Student: Which surface of the target does this binder cover?

Tutor: The target is glutamate 5-kinase from the Terrabacteria group, and the binder, a nanobody, covers glutamate-rich helices and their neighboring strands and loops. All structures and binding effects here are computed, not measured.

Student: The target sequence is: MGTRFFSRDQGLGAFKLWLLHGKPVSGRVYVDEGAARAVCCNASLLPVGITGVEGSFSAGDAVSVCDQEGRELARGIVDYSSEELEAVKGLRSQEAAEVLPHTSPDAIHRDYLVLVE

The starting nanobody, our first incumbent, is: EVQLVESGGGVVQPGGSLRLSCAASGFAVSKLIMYWYRQAAGIERELIASIFKSGDPAYVDSVKGRFTISRDNSENTMYLQMNSLRAEDTGLYYCAALLTTSGYRPSSRYKYWGQGTLVTVSS

Backbone model:
């Protein structure tokens, strides 16, 4: 698949529709209450806010973002594999660098995170 | 409780090879994320390689292509094969293991450390 380009107005709508309805999810990430609130307020999901990881996925795959009760809050494109997330979940960025050779600041960047209504 | 014992360190000439071992007890290595760290004199300990539960490895750039991390589940042991050794590879090498709970339950993390094995690369 070639490079996908979205304008801010055009791309948000098309990307949202694609992620929610066109792309199957490969797993789930569970988040704490603070991260759930942040995601709902258009913030990136950080590894420190992740409490659990379910499924097997690679960086670039779509996942469900769920609260502690299992309710889906959002879907997003992860910057980590499931095994990498397992290693860094709950850790701040400095701590994450001690357990993975390469890290991303975000588990899911806000531009690739779409709320489920 | 996981316990880790490193062995295989020694003195080697530049360009030489060594194989380090990390024998684990108390938990199966296939259920742990495991790591090699090194610490040169006067420097903070640095991660150099990791091996995930699946057996997939990851390396920092400075050792990629020269070092190979591996695991033998039947011997409950992790290894580090170090080739093309350089003077800057000199240091104490530690193995470590991470045990986490999984799923959507509250998780806990336990990290265990070995005592270290000394590698000296000198002409």

Numbering is sequential along each chain. In the first trial, does the binder mutation S107→Y leave binding intact?

Tutor: Yes, predicted binding is essentially untouched. In CDR3, serine hydrogen-bonds to the backbone of target T51, whereas tyrosine lies against target K89 and bonds to its backbone. The trade seems even, and S107 stays.

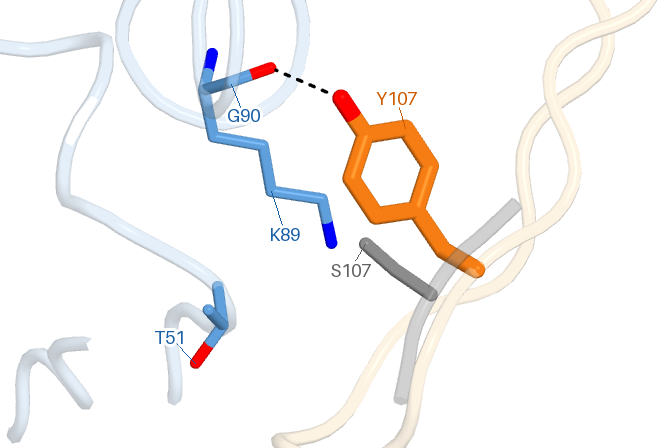
S107→Y beside target T51, K89 and G90, with the old side chain gray, the new one orange and target residues blue. Here and below, any dashes link polar atoms that lie close in one sampled model; the text goes by what most predictions agree on, which may be fewer bonds.

Student: What consequence does I33→Y have?

Tutor: Predicted binding becomes far weaker. This CDR1 isoleucine rests on target A87, and the variant cannot be placed reliably. A bulky ring probably lacks room against that helix.

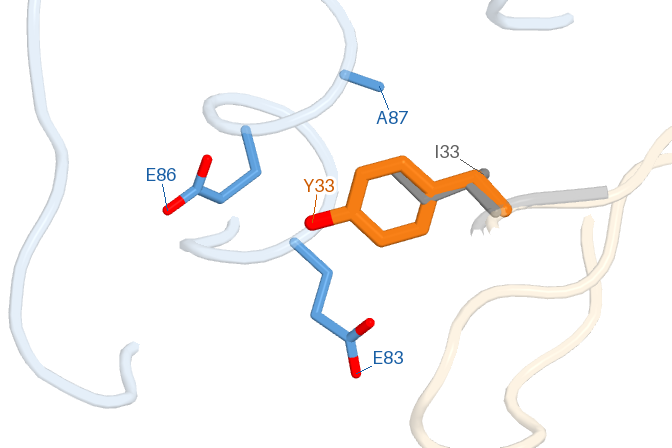
I33→Y with target E83, E86 and A87.

Student: Tell me whether T101→R affects binding.

Tutor: It isn't predicted to. The backbone of this CDR3 threonine hydrogen-bonds to target K89, while arginine only grazes target E86 and K89, forming no salt bridge. The incumbent stands.

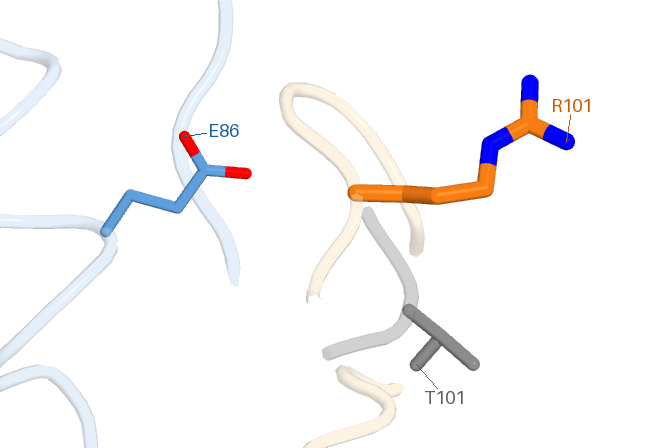
T101→R with target E86.

Student: Does T100→N with Y104→W represent an improvement?

Tutor: No, a predicted regression. In CDR3, T100 hydrogen-bonds to target E86 and Y104 leans on target Y30. The variant has no dependable placement, and neither mutation can be blamed alone.

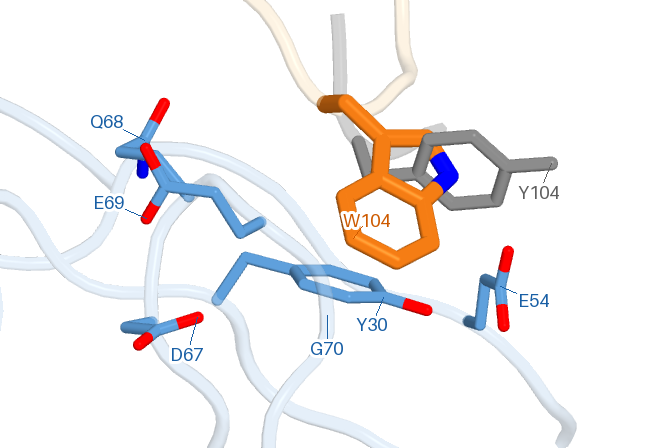
Y104→W with target Y30, E54 and D67 to G70.

Student: Does T101→V leave binding intact?

Tutor: Yes, it is predicted to be about the same, so threonine stays. Valine keeps the bond to target K89, which comes from the binder's backbone and needs no hydroxyl.

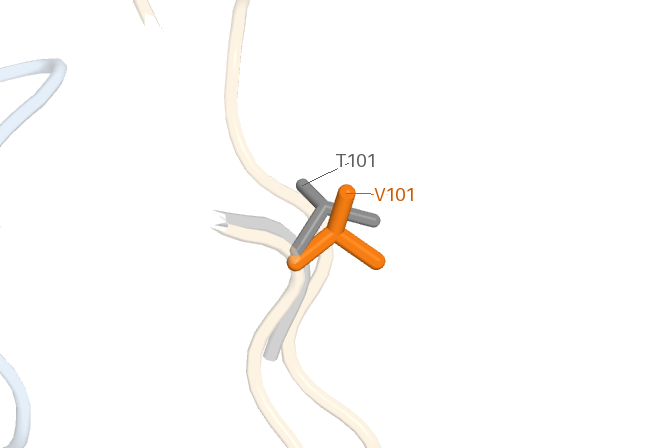
T101→V, with no target residue near enough to draw.

Student: What does T100→R do to binding?

Tutor: Modelled binding becomes much weaker. Threonine's bond to target E86 gives way to an uncertain arrangement. Arginine might seem to suit a glutamate, but a short hydroxyl-bearing side chain probably fits this spot better.

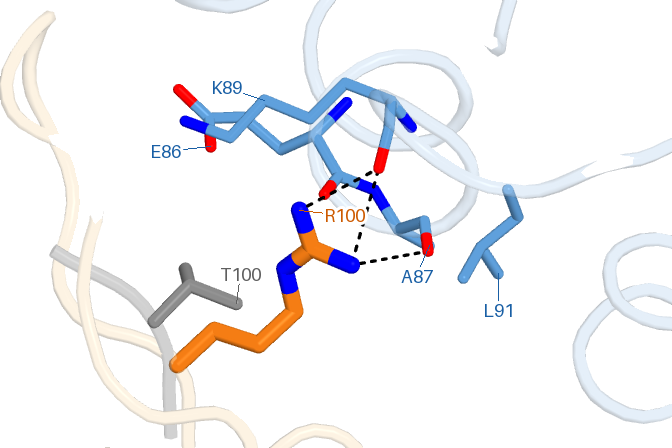
T100→R with target E86, A87, K89 and L91.

Student: Tell me whether P57→T has an effect.

Tutor: None shows in the prediction, and proline stays. Neither residue at this CDR2 position touches the target steadily. Binder S107 loses its bond to target T51, apparently at little cost.

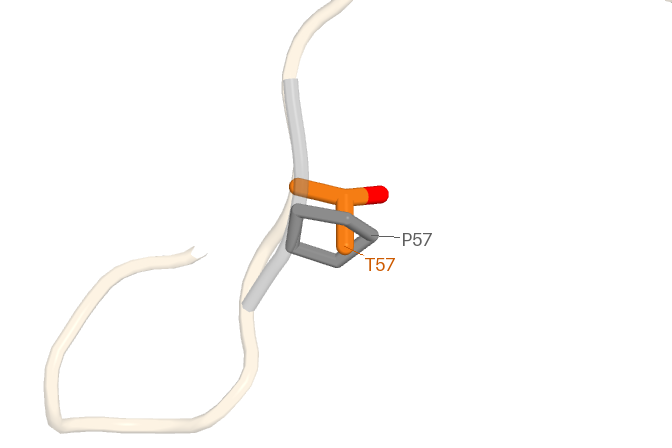
P57→T, with no target residue near enough to draw.

Student: Is the Y104→R variant an improvement?

Tutor: Yes, a predicted improvement, and it becomes the incumbent. Arginine preserves tyrosine's contact with target Y30, while also lying against target E69 and hydrogen-bonding to its backbone. A long, positively charged donor plausibly suits that acidic loop.

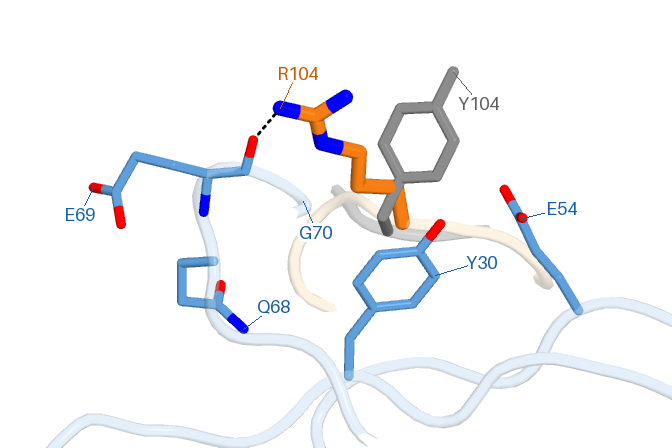
Y104→R with target Y30, E54, Q68, E69 and G70.

Student: Does A58→Y leave binding intact?

Tutor: No, it severely impairs predicted binding. This CDR2 alanine sits against target P101, and no trustworthy complex emerges with tyrosine. The space probably admits only a small side chain.

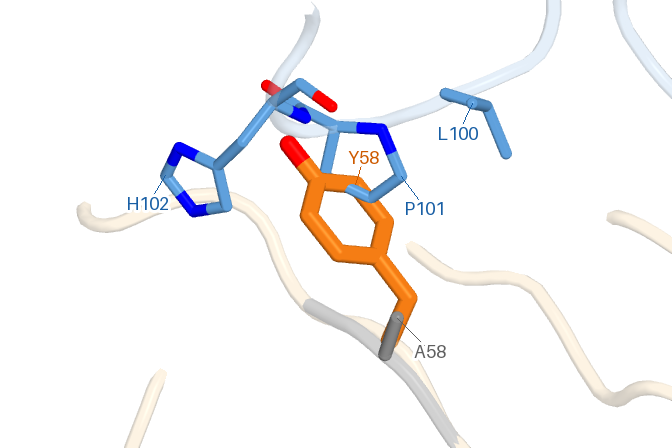
A58→Y laid onto the earlier design's pose, with target L100, P101 and H102.

Student: What consequence does S50→N have?

Tutor: Predicted binding becomes far stronger, so the incumbent now carries N50 and R104. In this comparison, both serine and asparagine merely brush target P101 from CDR2, so the contacts don't explain the gain.

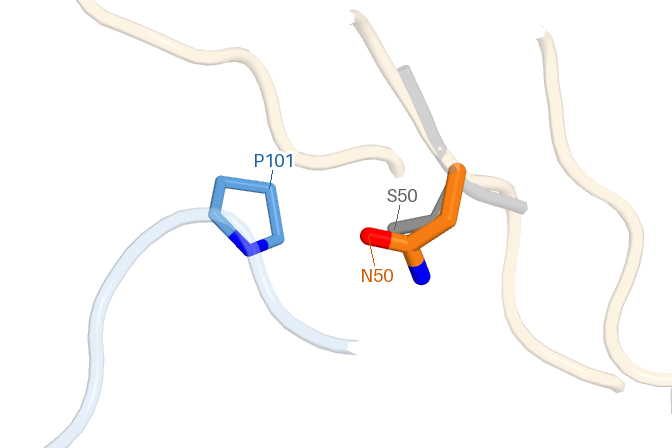
S50→N with target P101.

Student: Tell me whether R109→N affects binding.

Tutor: Not appreciably in the prediction, so the incumbent stands. This CDR3 arginine touches target L91 and bonds to the backbone of target A87; asparagine instead bonds to target K89 and the E86 backbone.

Elsewhere, binder K53 gains contact with target E83 and a salt bridge to E86, and binder D56 no longer sits near the like-charged E83. However, binder I33 loses its packing against target A87, and binder S102 its bond to E86. Gains and losses seem to cancel.

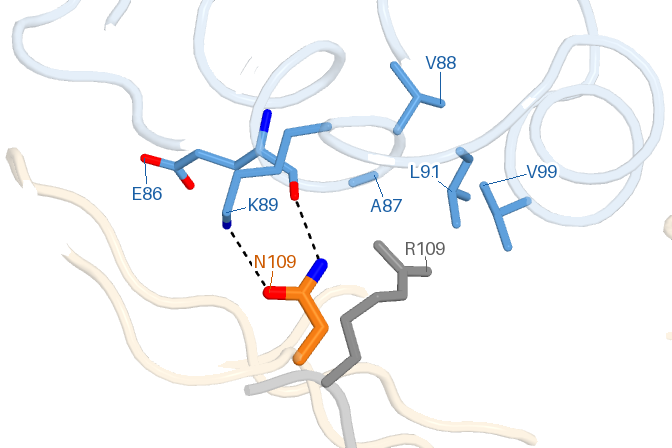
R109→N with target E86 to K89, L91 and V99.

Student: Does R109→N together with Y110→R represent an improvement?

Tutor: Yes, computed binding improves, and both mutations join the incumbent. The contact changes of the previous trial recur, and binder R105 adds a bond to the backbone of target Q68. Since R109→N alone is neutral, Y110→R makes the difference in this pairing. Neither tyrosine nor arginine there contacts the target steadily, so the effect may come through CDR3's shape or attraction to an acidic surface.

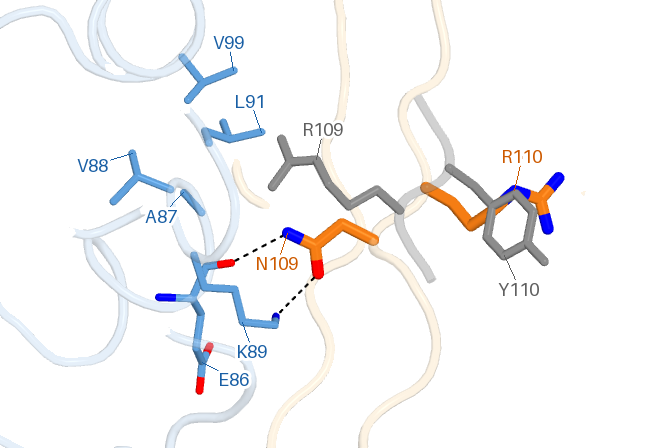
R109→N and Y110→R with target E86 to K89, L91 and V99.

Student: Do G103→E and N109→F together leave binding intact?

Tutor: No, they are predicted to impair it badly. Binder G103 bonds backbone to backbone with target V53, and N109 engages target E86 and K89; the variant finds no convincing position. Glutamate may disturb the loop, and phenylalanine's ring cannot supply asparagine's hydrogen bonds, but the effects aren't separated.

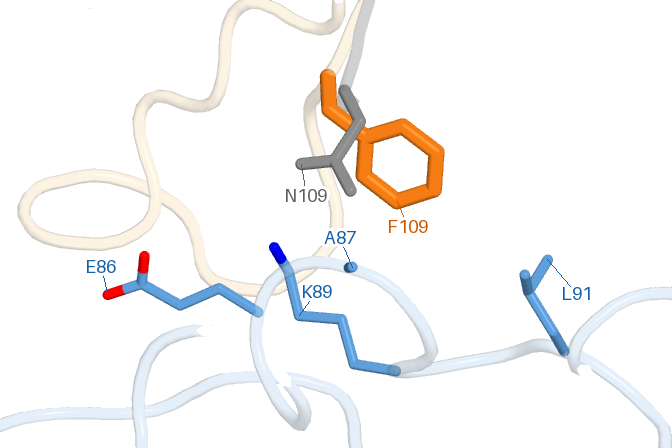
N109→F laid onto the earlier design's pose, with target E86, A87, K89 and L91.

Student: What does N109→E do to binding?

Tutor: Predicted binding becomes far weaker. Glutamate forms a salt bridge with target K89 but cannot donate asparagine's hydrogen bond to the E86 backbone. Binder K53 loses hold of target E83, binder D56 again approaches that like charge, and binder Y35 loses its bond to target V99. Despite some new contacts, an acid seems ill suited to these glutamate-rich surroundings.

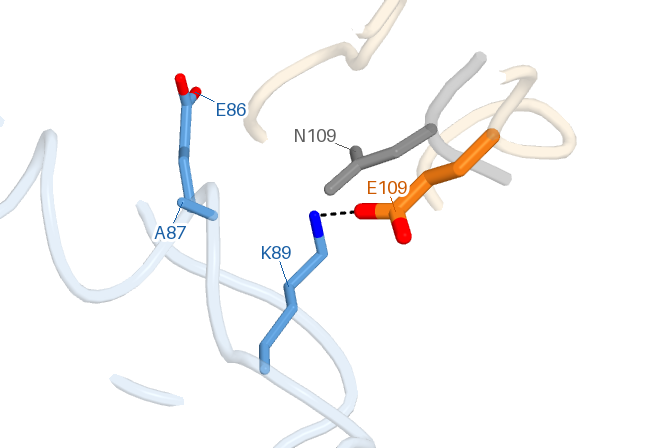
N109→E with target E86, A87 and K89.

Student: Tell me whether Y35→W affects binding.

Tutor: It seems to: modelled binding weakens. Both CDR1 rings press against target V99 and bond to its backbone. But binder K53 loses its salt bridge to target E86, and binder Y59 its backbone bond to target H102, suggesting that the larger ring shifts the interface.

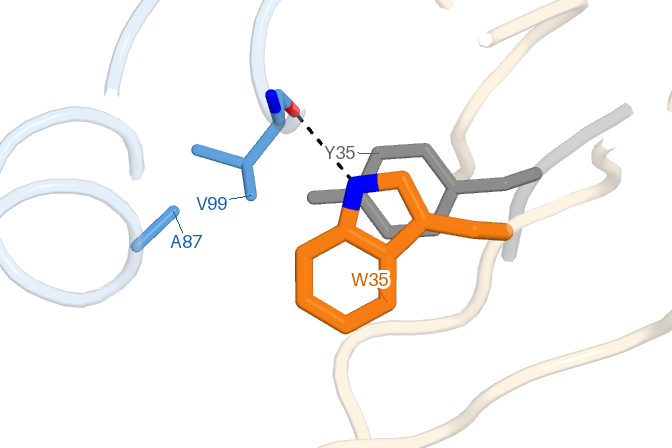
Y35→W with target A87 and V99.

Student: Is I33→N with T101→R an improvement?

Tutor: No, a large predicted regression. In the incumbent, I33 lightly touches target E83 and A87, and T101's backbone bonds to target K89; the variant's placement is unresolved. T101→R alone is neutral in the starting design, which casts suspicion on I33→N without isolating it.

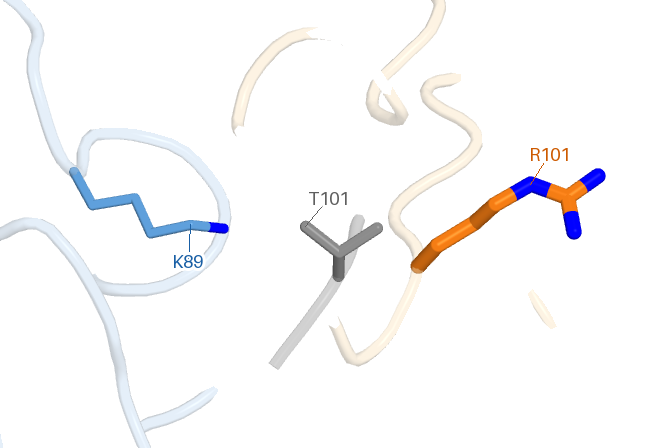
T101→R laid onto the earlier design's pose, with target K89.

Student: Which design ranks best overall?

Tutor: The one carrying S50→N, Y104→R, R109→N and Y110→R. It is predicted to bind far better than the start, with a confidently modelled interface. Its sequence is: EVQLVESGGGVVQPGGSLRLSCAASGFAVSKLIMYWYRQAAGIERELIANIFKSGDPAYVDSVKGRFTISRDNSENTMYLQMNSLRAEDTGLYYCAALLTTSGRRPSSNRKYWGQGTLVTVSS

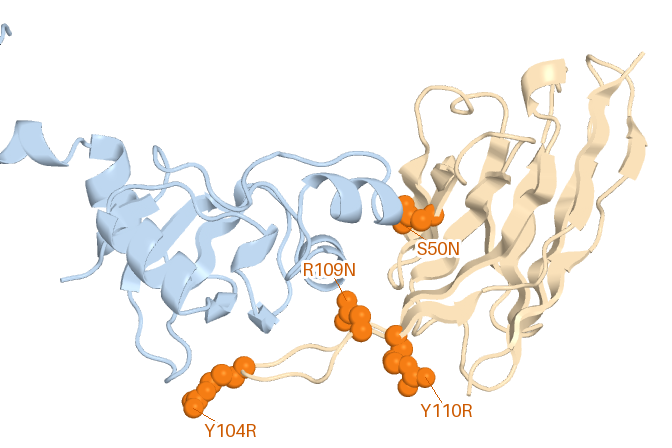
The whole final complex, target pale blue and binder pale orange, with side chains that differ from the start as orange spheres.

Student: So what does this target want from a binder?

Tutor: Around target E98 to H102, the predictions favor a close fit. Binder Y35 and Y37 bond to the target's backbone, while L47, N50, a small A58 and V60 gather around target P101. Asparagine at 50 is strongly favored over serine, though the reason is unclear.

Along target E83 to K89, they favor hydrogen-bond donors and a well-placed positive charge: binder K53, S54, T100 and N109, with F52 and L98 supplying packing. Near target Y30, Q68 and E69, they favor binder arginines at 104 and 105, and another at 110 seems to help indirectly. Binder positions 57, 101 and 107 tolerate the single mutations tried.

The predictions argue against larger rings at binder 33, 35 and 58, arginine at 100, and an acid at 109. Even on this acidic surface, positive charge appears to help only where it fits.